A binder for this site on an archaeal DUF4258 domain-containing protein faced a mixed chemical problem. The surface offered a strand with backbone groups free to hydrogen bond, a patch of aliphatic and aromatic side chains, and charged residues around the margins, so nonpolar surface had to be covered without stranding the polar groups beside it. All structures and outcomes here were computed, and none was measured.

The target sequence was: MKFQIIGTEEKPKGRLYKIDVDSLKLHLLFTHHSLDRISVWGLSIEQVLDALIFPEEVVTGHFNRFIAHKRHDKHVVRAVYEYDIKLPVLITVYYPSADRYFEGGEKYADKILT

The starting binder, and first incumbent, was: QERRFRGAHGFFLIFIVALAYLEEFKPRDPRAAELVAKAERLLRNPNASEEAFEEAYREIRDFLLERQ

Predicted structure:
Amino acid sequence: MKFQIIGTEEKPKGRLYKIDVDSLKLHLLFTHHSLDRISVWGLSIEQVLDALIFPEEVVTGHFNRFIAHKRHDKHVVRAVYEYDIKLPVLITVYYPSADRYFEGGEKYADKILT
Amino acid sequence: QERRFRGAHGFFLIFIVALAYLEEFKPRDPRAAELVAKAERLLRNPNASEEAFEEAYREIRDFLLERQ
């Protein structure tokens, strides 16, 4: 299963990405802050979308806050998003070292290793 | 309390969005209401299997595509 960016729209709060995936349409709003963080980490939009749409794990907290993790080389894309109705909103992105998140091989740790 | 979704559970975002689209059919279609109730039970159940999530997702997706 793959995704395709089929359009974008500038919004007051950030950039809306229009995605085709599995014959469904998915809209994702990237906040201005999240776009800045992606740039700071040197990630592409596609790498972050890949982590959001096809994560290796999703960690849920209170209510509408979620964290997607996907390994890229020696790092993990860690994308924090909120979801209330039909529109997921990417809040921020981190790019930590993978050894903080894996206990060995390809197994995600149940807690962040320090 | 934190919950972790892995494997097929990792399709969480697509599943939630598909569910939101499905909810628009709920007032007028008993099948949609049944699928919404099934999905909501899975989301509340910490022991729900990957297979249950995959099945629910596929049913919702097929429902939506039939109405294109």
């Amino acid at each position: 299963m793959k995704f395709q960016i089929i359009g974008t729209e500038e919004k007051p709060k950030g950039r809306l990405y229009k995605i085709d995936v599995d014959s469904l349409k998915l809209h994702l709003l990237f906040t201005h802050h999240s776009l800045d963080r992606i740039s700071v980490w040197g990630l592409s939009i596609e790498q972050v979308l890949d982590a959001l749409i096809f994560p290796e794990e999703v960690v849920t907290g209170h209510f509408n806050r979620f964290i997607a993790h996907k390994r890229h080389d020696k790092h993990v894309v860690r994308a924090v998003y909120e979801y209330d109705i039909k529109l997921p909103v990417l809040i921020t992105v981190y790019y930590p070292s993978a050894d903080r998140y894996f206990e060995g091989g390809e197994k995600y740790a149940d807690k962040i290793l320090t | 309390q934190e919950r972790r979704f892995r494997g097929a559970h990792g399709f969480f975002l697509i599943f939630i969005v598909a569910l939101a689209y499905l909810e628009e059919f709920k007032p007028r279609d008993p099948r949609a209401a049944e699928l919404v109730a099934k999905a909501e039970r899975l989301l509340r159940n910490p022991n729900a299997s990957e297979e249950a999530f995959e099945e629910a997702y596929r049913e919702i997706r097929d429902f939506l595509l039939e109405r294109q």

The binder's short strand paired with target Val58 and Thr60, its first helix lay across the nonpolar patch, and its third helix reached target residues Asp22 to Leu24. Each step made substitutions in the incumbent binder and was judged against it.

The first step combined Arg6 to Lys with Arg61 to His and gave a predicted loss. On the strand, Arg6 had formed salt bridges with target Glu57 and Asp110, whereas lysine merely rested against Glu57. In the third helix, histidine hydrogen bonded to target Asp22 but lacked the arginine's salt bridge. Weaker charge pairing at either position could have been responsible.

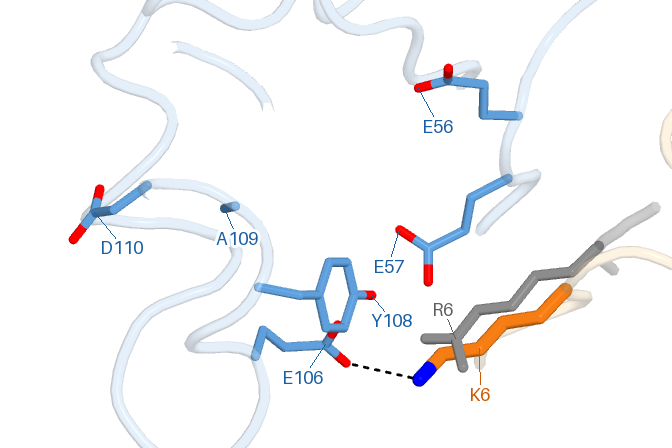
Arg6 to Lys near target Glu57, Tyr108 and Asp110, with the old side chain gray, the new one orange and target residues blue. Only one of the repeated predictions is pictured each time, with dashes for its possible hydrogen bonds; the text counts only contacts that most of the models share.

Leu64 to Ile, in the third helix, left predicted binding essentially unchanged. Isoleucine sat more closely against target Leu24, which leucine had only grazed, but the extra contact brought no evident benefit and the substitution was not kept.

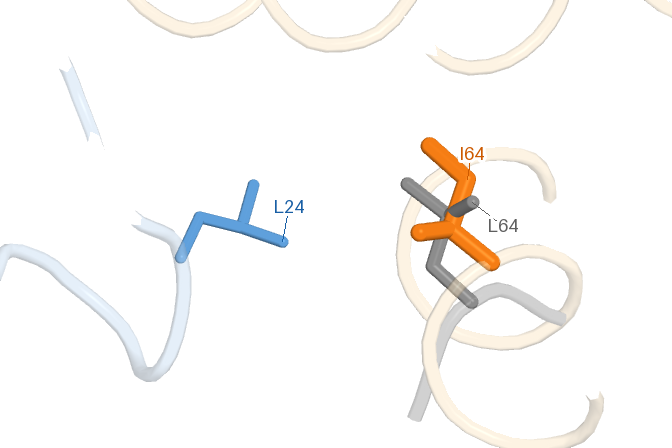
Leu64 to Ile beside target Leu24.

Ala18 to Val, in the first helix, produced a predicted gain and became part of the incumbent. Both side chains only brushed target Leu24, so direct contact did not explain the result. Elsewhere, binder Phe12 reached target Thr60 and binder Leu13 gained a hydrogen bond involving the backbone with target Tyr83, suggesting that the helix had settled a little differently.

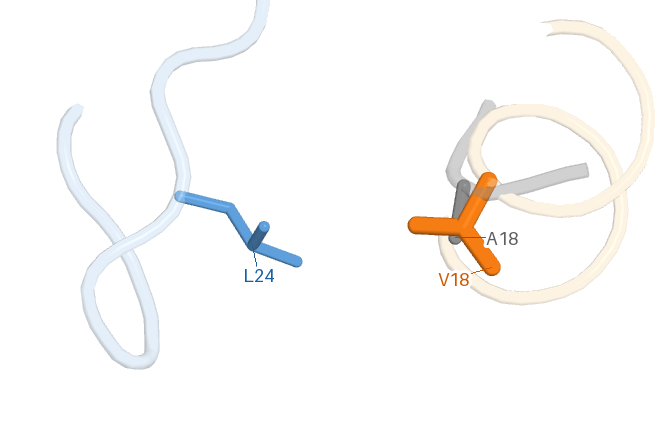
Ala18 to Val beside target Leu24.

A large predicted loss followed Leu13 to Tyr. This first-helix leucine had nestled among target Leu52, Tyr81 and Pro88. Tyrosine extended toward Ile53 and Pro55, giving up Pro88 and the hydrogen bond with Tyr83. Its rigid, hydroxyl-bearing ring was probably a poor match for the pocket.

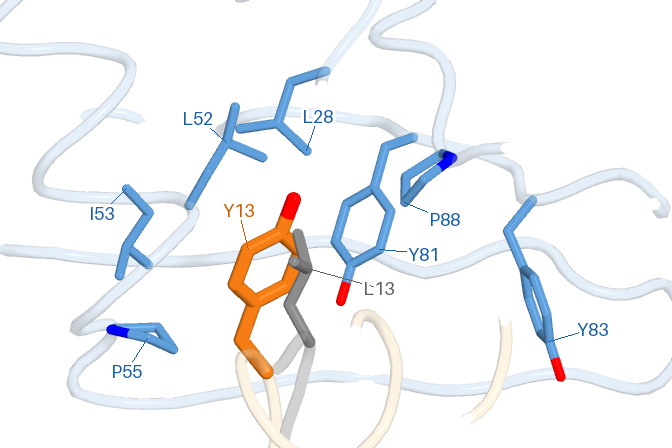
Leu13 to Tyr among target Leu52, Ile53, Pro55, Tyr81 and Pro88.

Shortening Leu65 to Val brought a predicted loss. From the third helix, leucine had covered target Ser23 and Leu24, while valine scarcely reached either. The position appeared to need the longer side chain to close this edge of the interface.

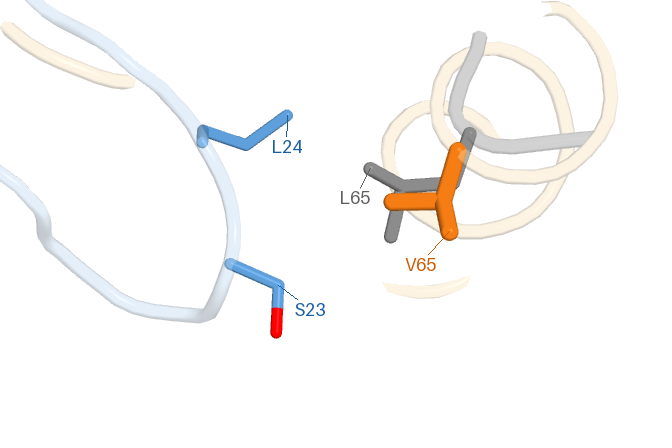
Leu65 to Val opposite target Ser23 and Leu24.

Leu13 to Val resulted in a predicted loss. Valine retained target Leu52, Tyr81 and Pro88, and added contact with Leu28 and a backbone hydrogen bond to Leu52. However, the bond with Tyr83 disappeared, as did the salt bridge from binder Arg6 to target Glu57. A smaller residue may have seated the helix less favorably while touching much the same neighbors.

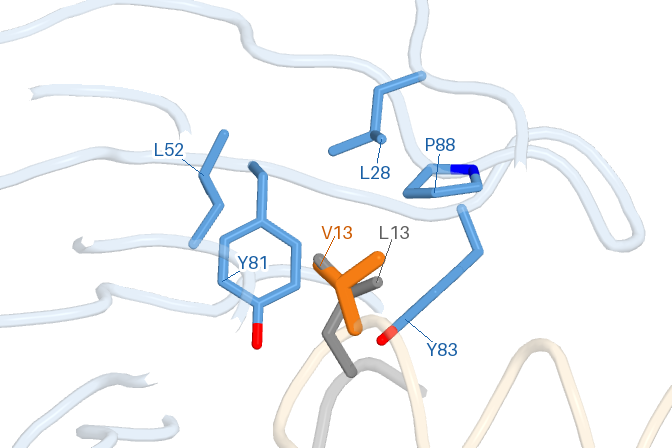
Leu13 to Val among target Leu28, Leu52, Tyr81 and Pro88.

For Glu24 to Phe, near the end of the first helix, the outcome was a predicted loss. The glutamate had formed a salt bridge with target Lys86. Phenylalanine could not replace that pairing and found no lasting partner, and binder Tyr21 also lost touch with the lysine.

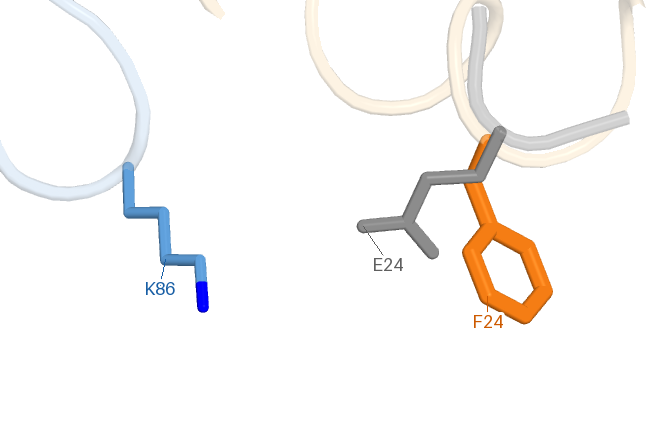
Glu24 to Phe near target Lys86.

Together, Phe5 to Ile and Val17 to Ile gave a predicted loss. On the strand, Ile5 preserved the backbone pairing with target Val58 and the contact with Thr60. In the first helix, Ile17 added target Leu26 to its contact with Pro88. Binder Phe12 lost target Thr60, perhaps through a small adjustment of the helix, but neither substitution could be singled out.

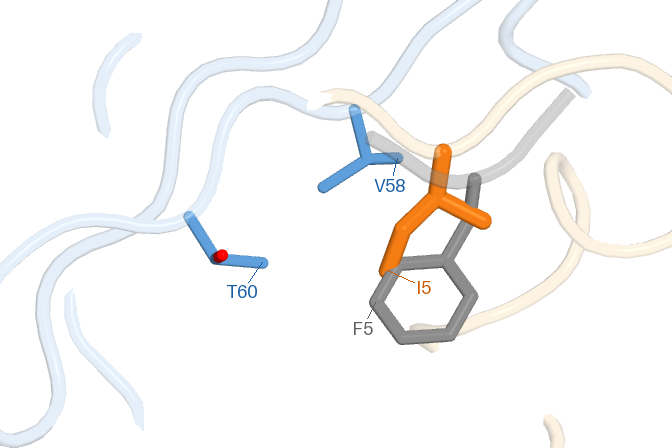
Phe5 to Ile beside target Val58 and Thr60.

Leu22 to Ala with Glu24 to Asp, both in the first helix, led to a large predicted loss. Aspartate kept the salt bridge to target Lys86, and neither residue at binder position 22 engaged the target consistently. Yet the binder moved, and its Phe12 left target Val58, Thr60 and Phe66. The pair may have disturbed the binder's own helix or core, and retaining the salt bridge was not enough.

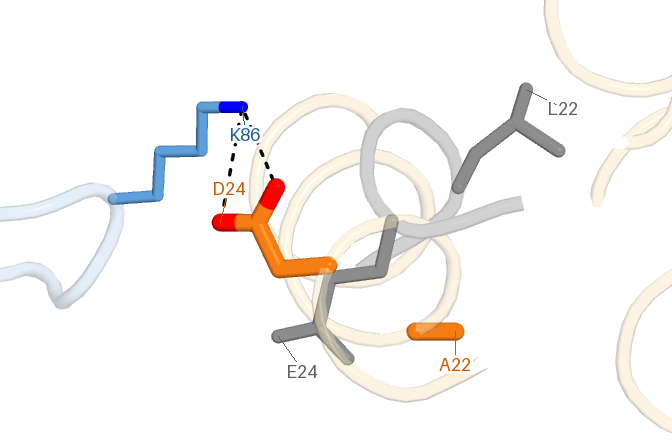
Glu24 to Asp and Leu22 to Ala with target Lys86, the old binder superimposed on the new pose.

The next step paired Arg4 to Ala with Tyr57 to Ile, for a predicted loss. Alanine removed the strand's salt bridge from this position to target Glu57 and hardly reached Val59. In the third helix, isoleucine abandoned the tyrosine's hydrogen bond to target Asp22 and its contact with Leu24, touching Met1 instead. Each substitution deprived a target carboxylate of a partner, so either could have contributed.

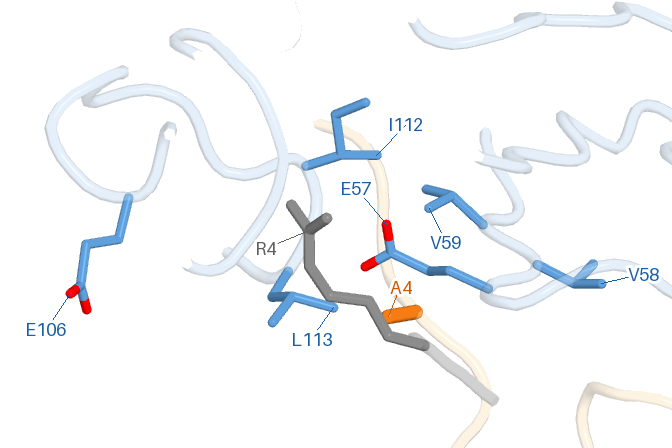
Arg4 to Ala near target Glu57, Val58 and Val59.

No appreciable change was predicted for Val18 to Leu with Tyr21 to Trp. Leucine made firmer contact with target Leu24, while tryptophan lay against target Lys25 and Leu26 in place of Lys86. The added bulk along the first helix was tolerated without net benefit, and the incumbent stood.

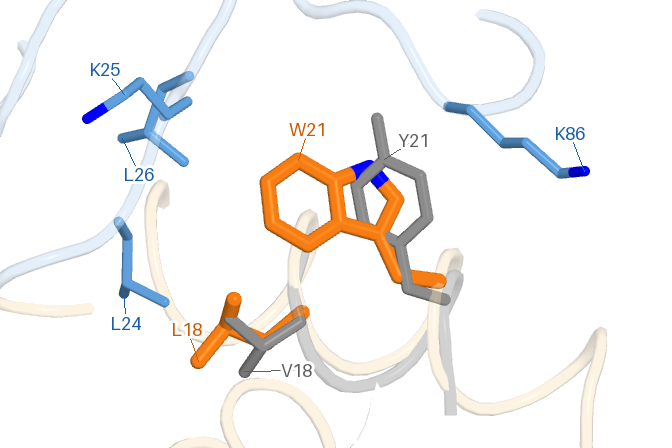
Tyr21 to Trp and Val18 to Leu near target Leu24, Lys25, Leu26 and Lys86.

Phe5 to Trp with Val17 to Ala yielded a large predicted gain, and both were carried forward. Tryptophan preserved the strand pairing and added a hydrogen bond to target Thr60, something its indole NH can offer and a phenyl ring cannot. Alanine, though smaller than valine, touched target Leu26 as well as Pro88. Binder Ile16 gained target Phe66 and Tyr81, and the hydrogen bond from binder Leu13 switched from target Tyr83 to Tyr81. The helix may have settled closer, although the credit could not be divided between the substitutions.

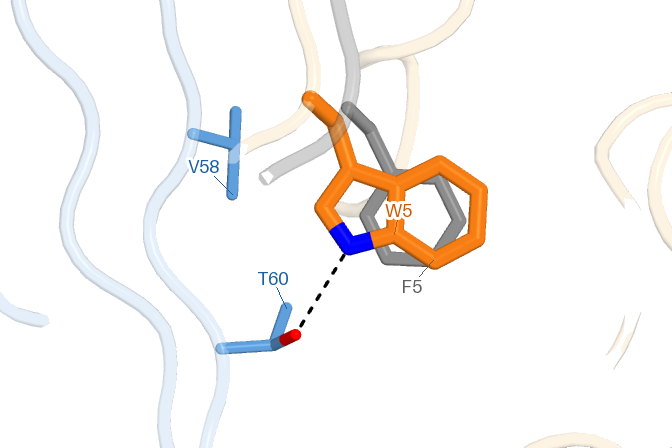
Phe5 to Trp beside target Val58 and Thr60.

Introducing Phe12 to Glu and Ala17 to Asp caused a large predicted loss. Phe12 had lain against target Val58, Thr60 and Phe66, and Ala17 against Leu26 and Pro88. The variant could not be placed reliably, so its contacts were unknown. Burying carboxylates against this largely nonpolar surface would be expected to carry a heavy desolvation cost.

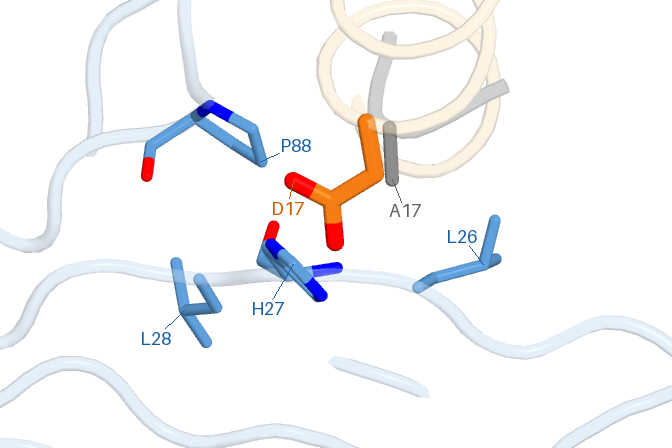
Ala17 to Asp near target Leu26, Leu28 and Pro88, the variant superimposed on the earlier design's pose.

With Leu43 to Arg, in the second helix, came a large predicted loss. Leucine had touched target Phe66, but arginine made no persistent contact. Binder Phe12 also lost target Val58 and Thr60, and binder Trp5 lost its hydrogen bond to Thr60. The leucine plausibly supported a nonpolar cluster that a long, charged side chain disrupted.

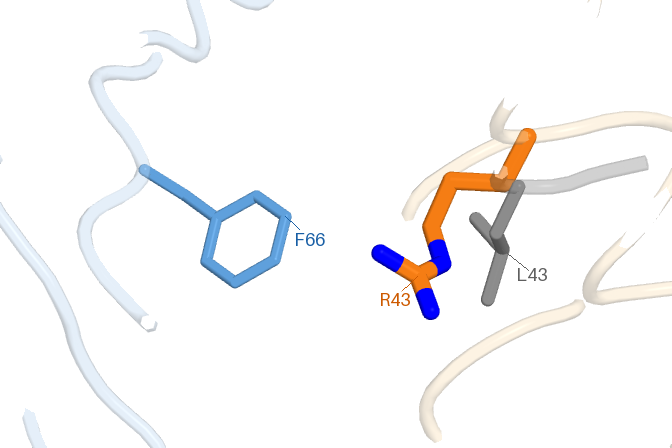
Leu43 to Arg near target Phe66, the old binder superimposed on the new pose.

Arg3 to Glu and Phe12 to Thr together incurred a large predicted loss. Glu3 maintained the strand's backbone pairing with target Thr60, but Thr12 only skimmed target Pro55 and Val58. The binder shifted, and its Trp5 came away from Thr60. Removal of the aromatic ring seemed the likelier cause, though the charge reversal was not tested alone.

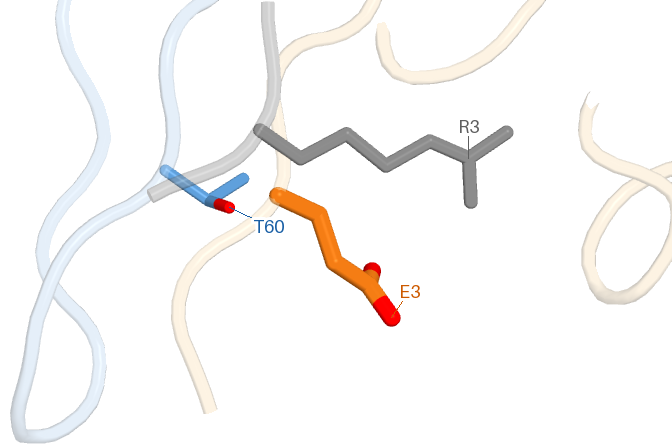
Arg3 to Glu beside target Thr60.

A large predicted loss accompanied Leu19 to Thr with Tyr21 to Met, both in the first helix. Threonine gave up the leucine's contact with target Tyr83, while methionine, like tyrosine, was only marginally near target Lys25 and Leu26. Binder Trp5 also lost target Thr60. The clearest local change was at position 19, where a short, polar residue probably covered the aromatic ring poorly.

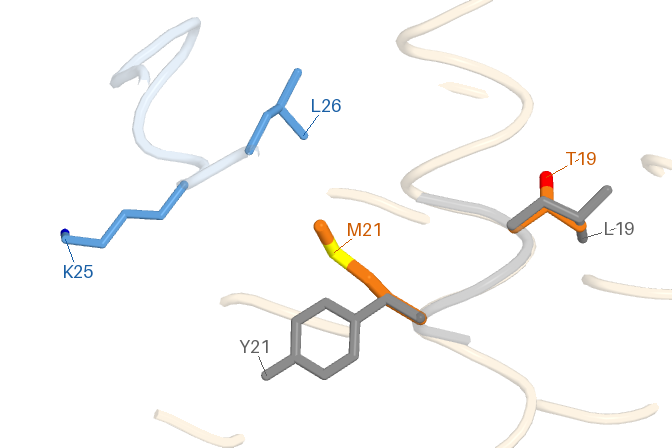
Tyr21 to Met and Leu19 to Thr with target Lys25 and Leu26, the old binder superimposed on the new pose.

On the strand, Trp5 to Tyr with Arg6 to Tyr produced a large predicted loss. Tyr5 remained paired with target Val58 but neither touched nor hydrogen bonded to Thr60. Tyr6 offered target Glu57 a neutral hydrogen bond in place of a salt bridge. Backbone pairing alone was apparently insufficient to hold this edge as well.

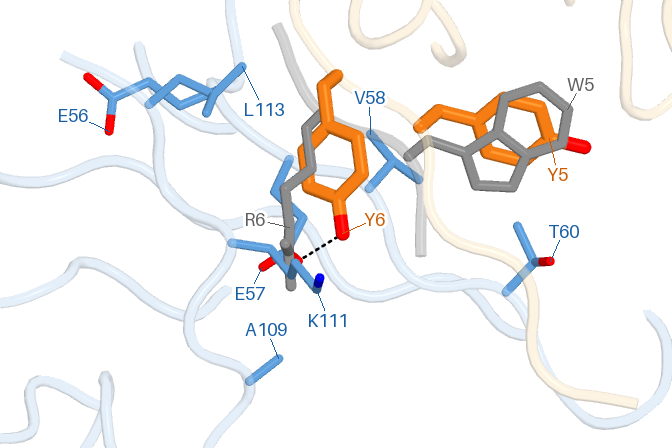
Trp5 to Tyr and Arg6 to Tyr near target Glu57, Val58 and Thr60.

Gly10 to Tyr combined with Arg61 to Tyr gave a large predicted loss. Tyr10 reached target Phe54, but placed a bulky ring in the first helix where there had been no side chain. Tyr61 kept target Leu24 while forfeiting the salt bridge and hydrogen bond to Asp22. Binder Tyr57 also lost its bond to Asp22, and binder Leu65 left target Ser23 and Leu24, suggesting that the third helix had loosened.

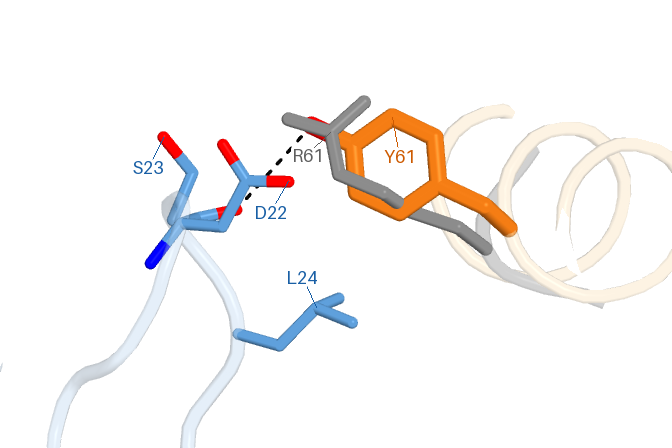
Arg61 to Tyr near target Asp22, Ser23 and Leu24.

Leu13 to Ile registered a predicted loss. Isoleucine kept target Leu28, Leu52 and Tyr81 but exchanged Pro88 for Ile53. Since tyrosine and valine had also fared worse, the pocket seemed to prefer the particular length and branching of leucine.

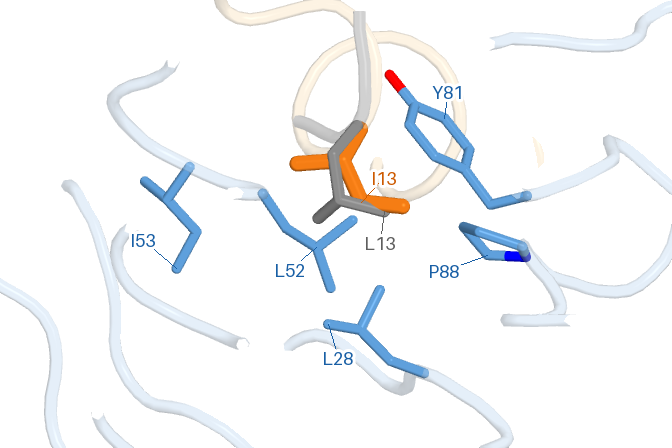
Leu13 to Ile among target Leu28, Leu52, Ile53, Tyr81 and Pro88.

The best design overall therefore carried Phe5 to Trp, Val17 to Ala and Ala18 to Val. It showed a large predicted gain over the start, with a confidently modelled interface.

Its sequence was: QERRWRGAHGFFLIFIAVLAYLEEFKPRDPRAAELVAKAERLLRNPNASEEAFEEAYREIRDFLLERQ

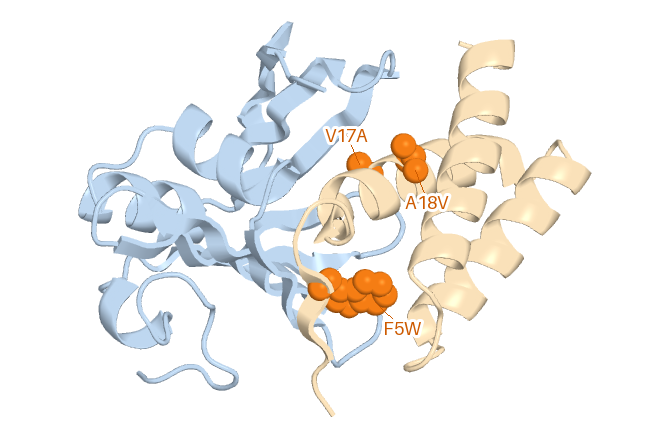
The final complex, with the target pale blue, the binder pale orange and the side chains that differ from the start as orange spheres.

The predictions favored a nonpolar center on the binder: leucine at position 13 in the pocket of target Leu28, Leu52, Tyr81 and Pro88, phenylalanine at 12 and leucine at 43 against target Phe66, and Ile16 and Leu19 beside target Tyr83. Valine was preferred to alanine at binder position 18, and alanine at 17 was favored in combination with tryptophan at 5, which hydrogen bonded to target Thr60. At the margins, the better designs kept arginines at binder positions 4 and 6 for target Glu57, Arg61 and Tyr57 for target Asp22, leucine at 65 over target Ser23 and Leu24, and glutamate at 24.

The predictions argued against charged or small polar residues in the nonpolar center, reshaping Leu13, shortening Leu65 and removing the partners of the target's carboxylates. Several of these preferences rested on paired substitutions and were correspondingly less certain, and added contact alone did not reliably bring a predicted gain.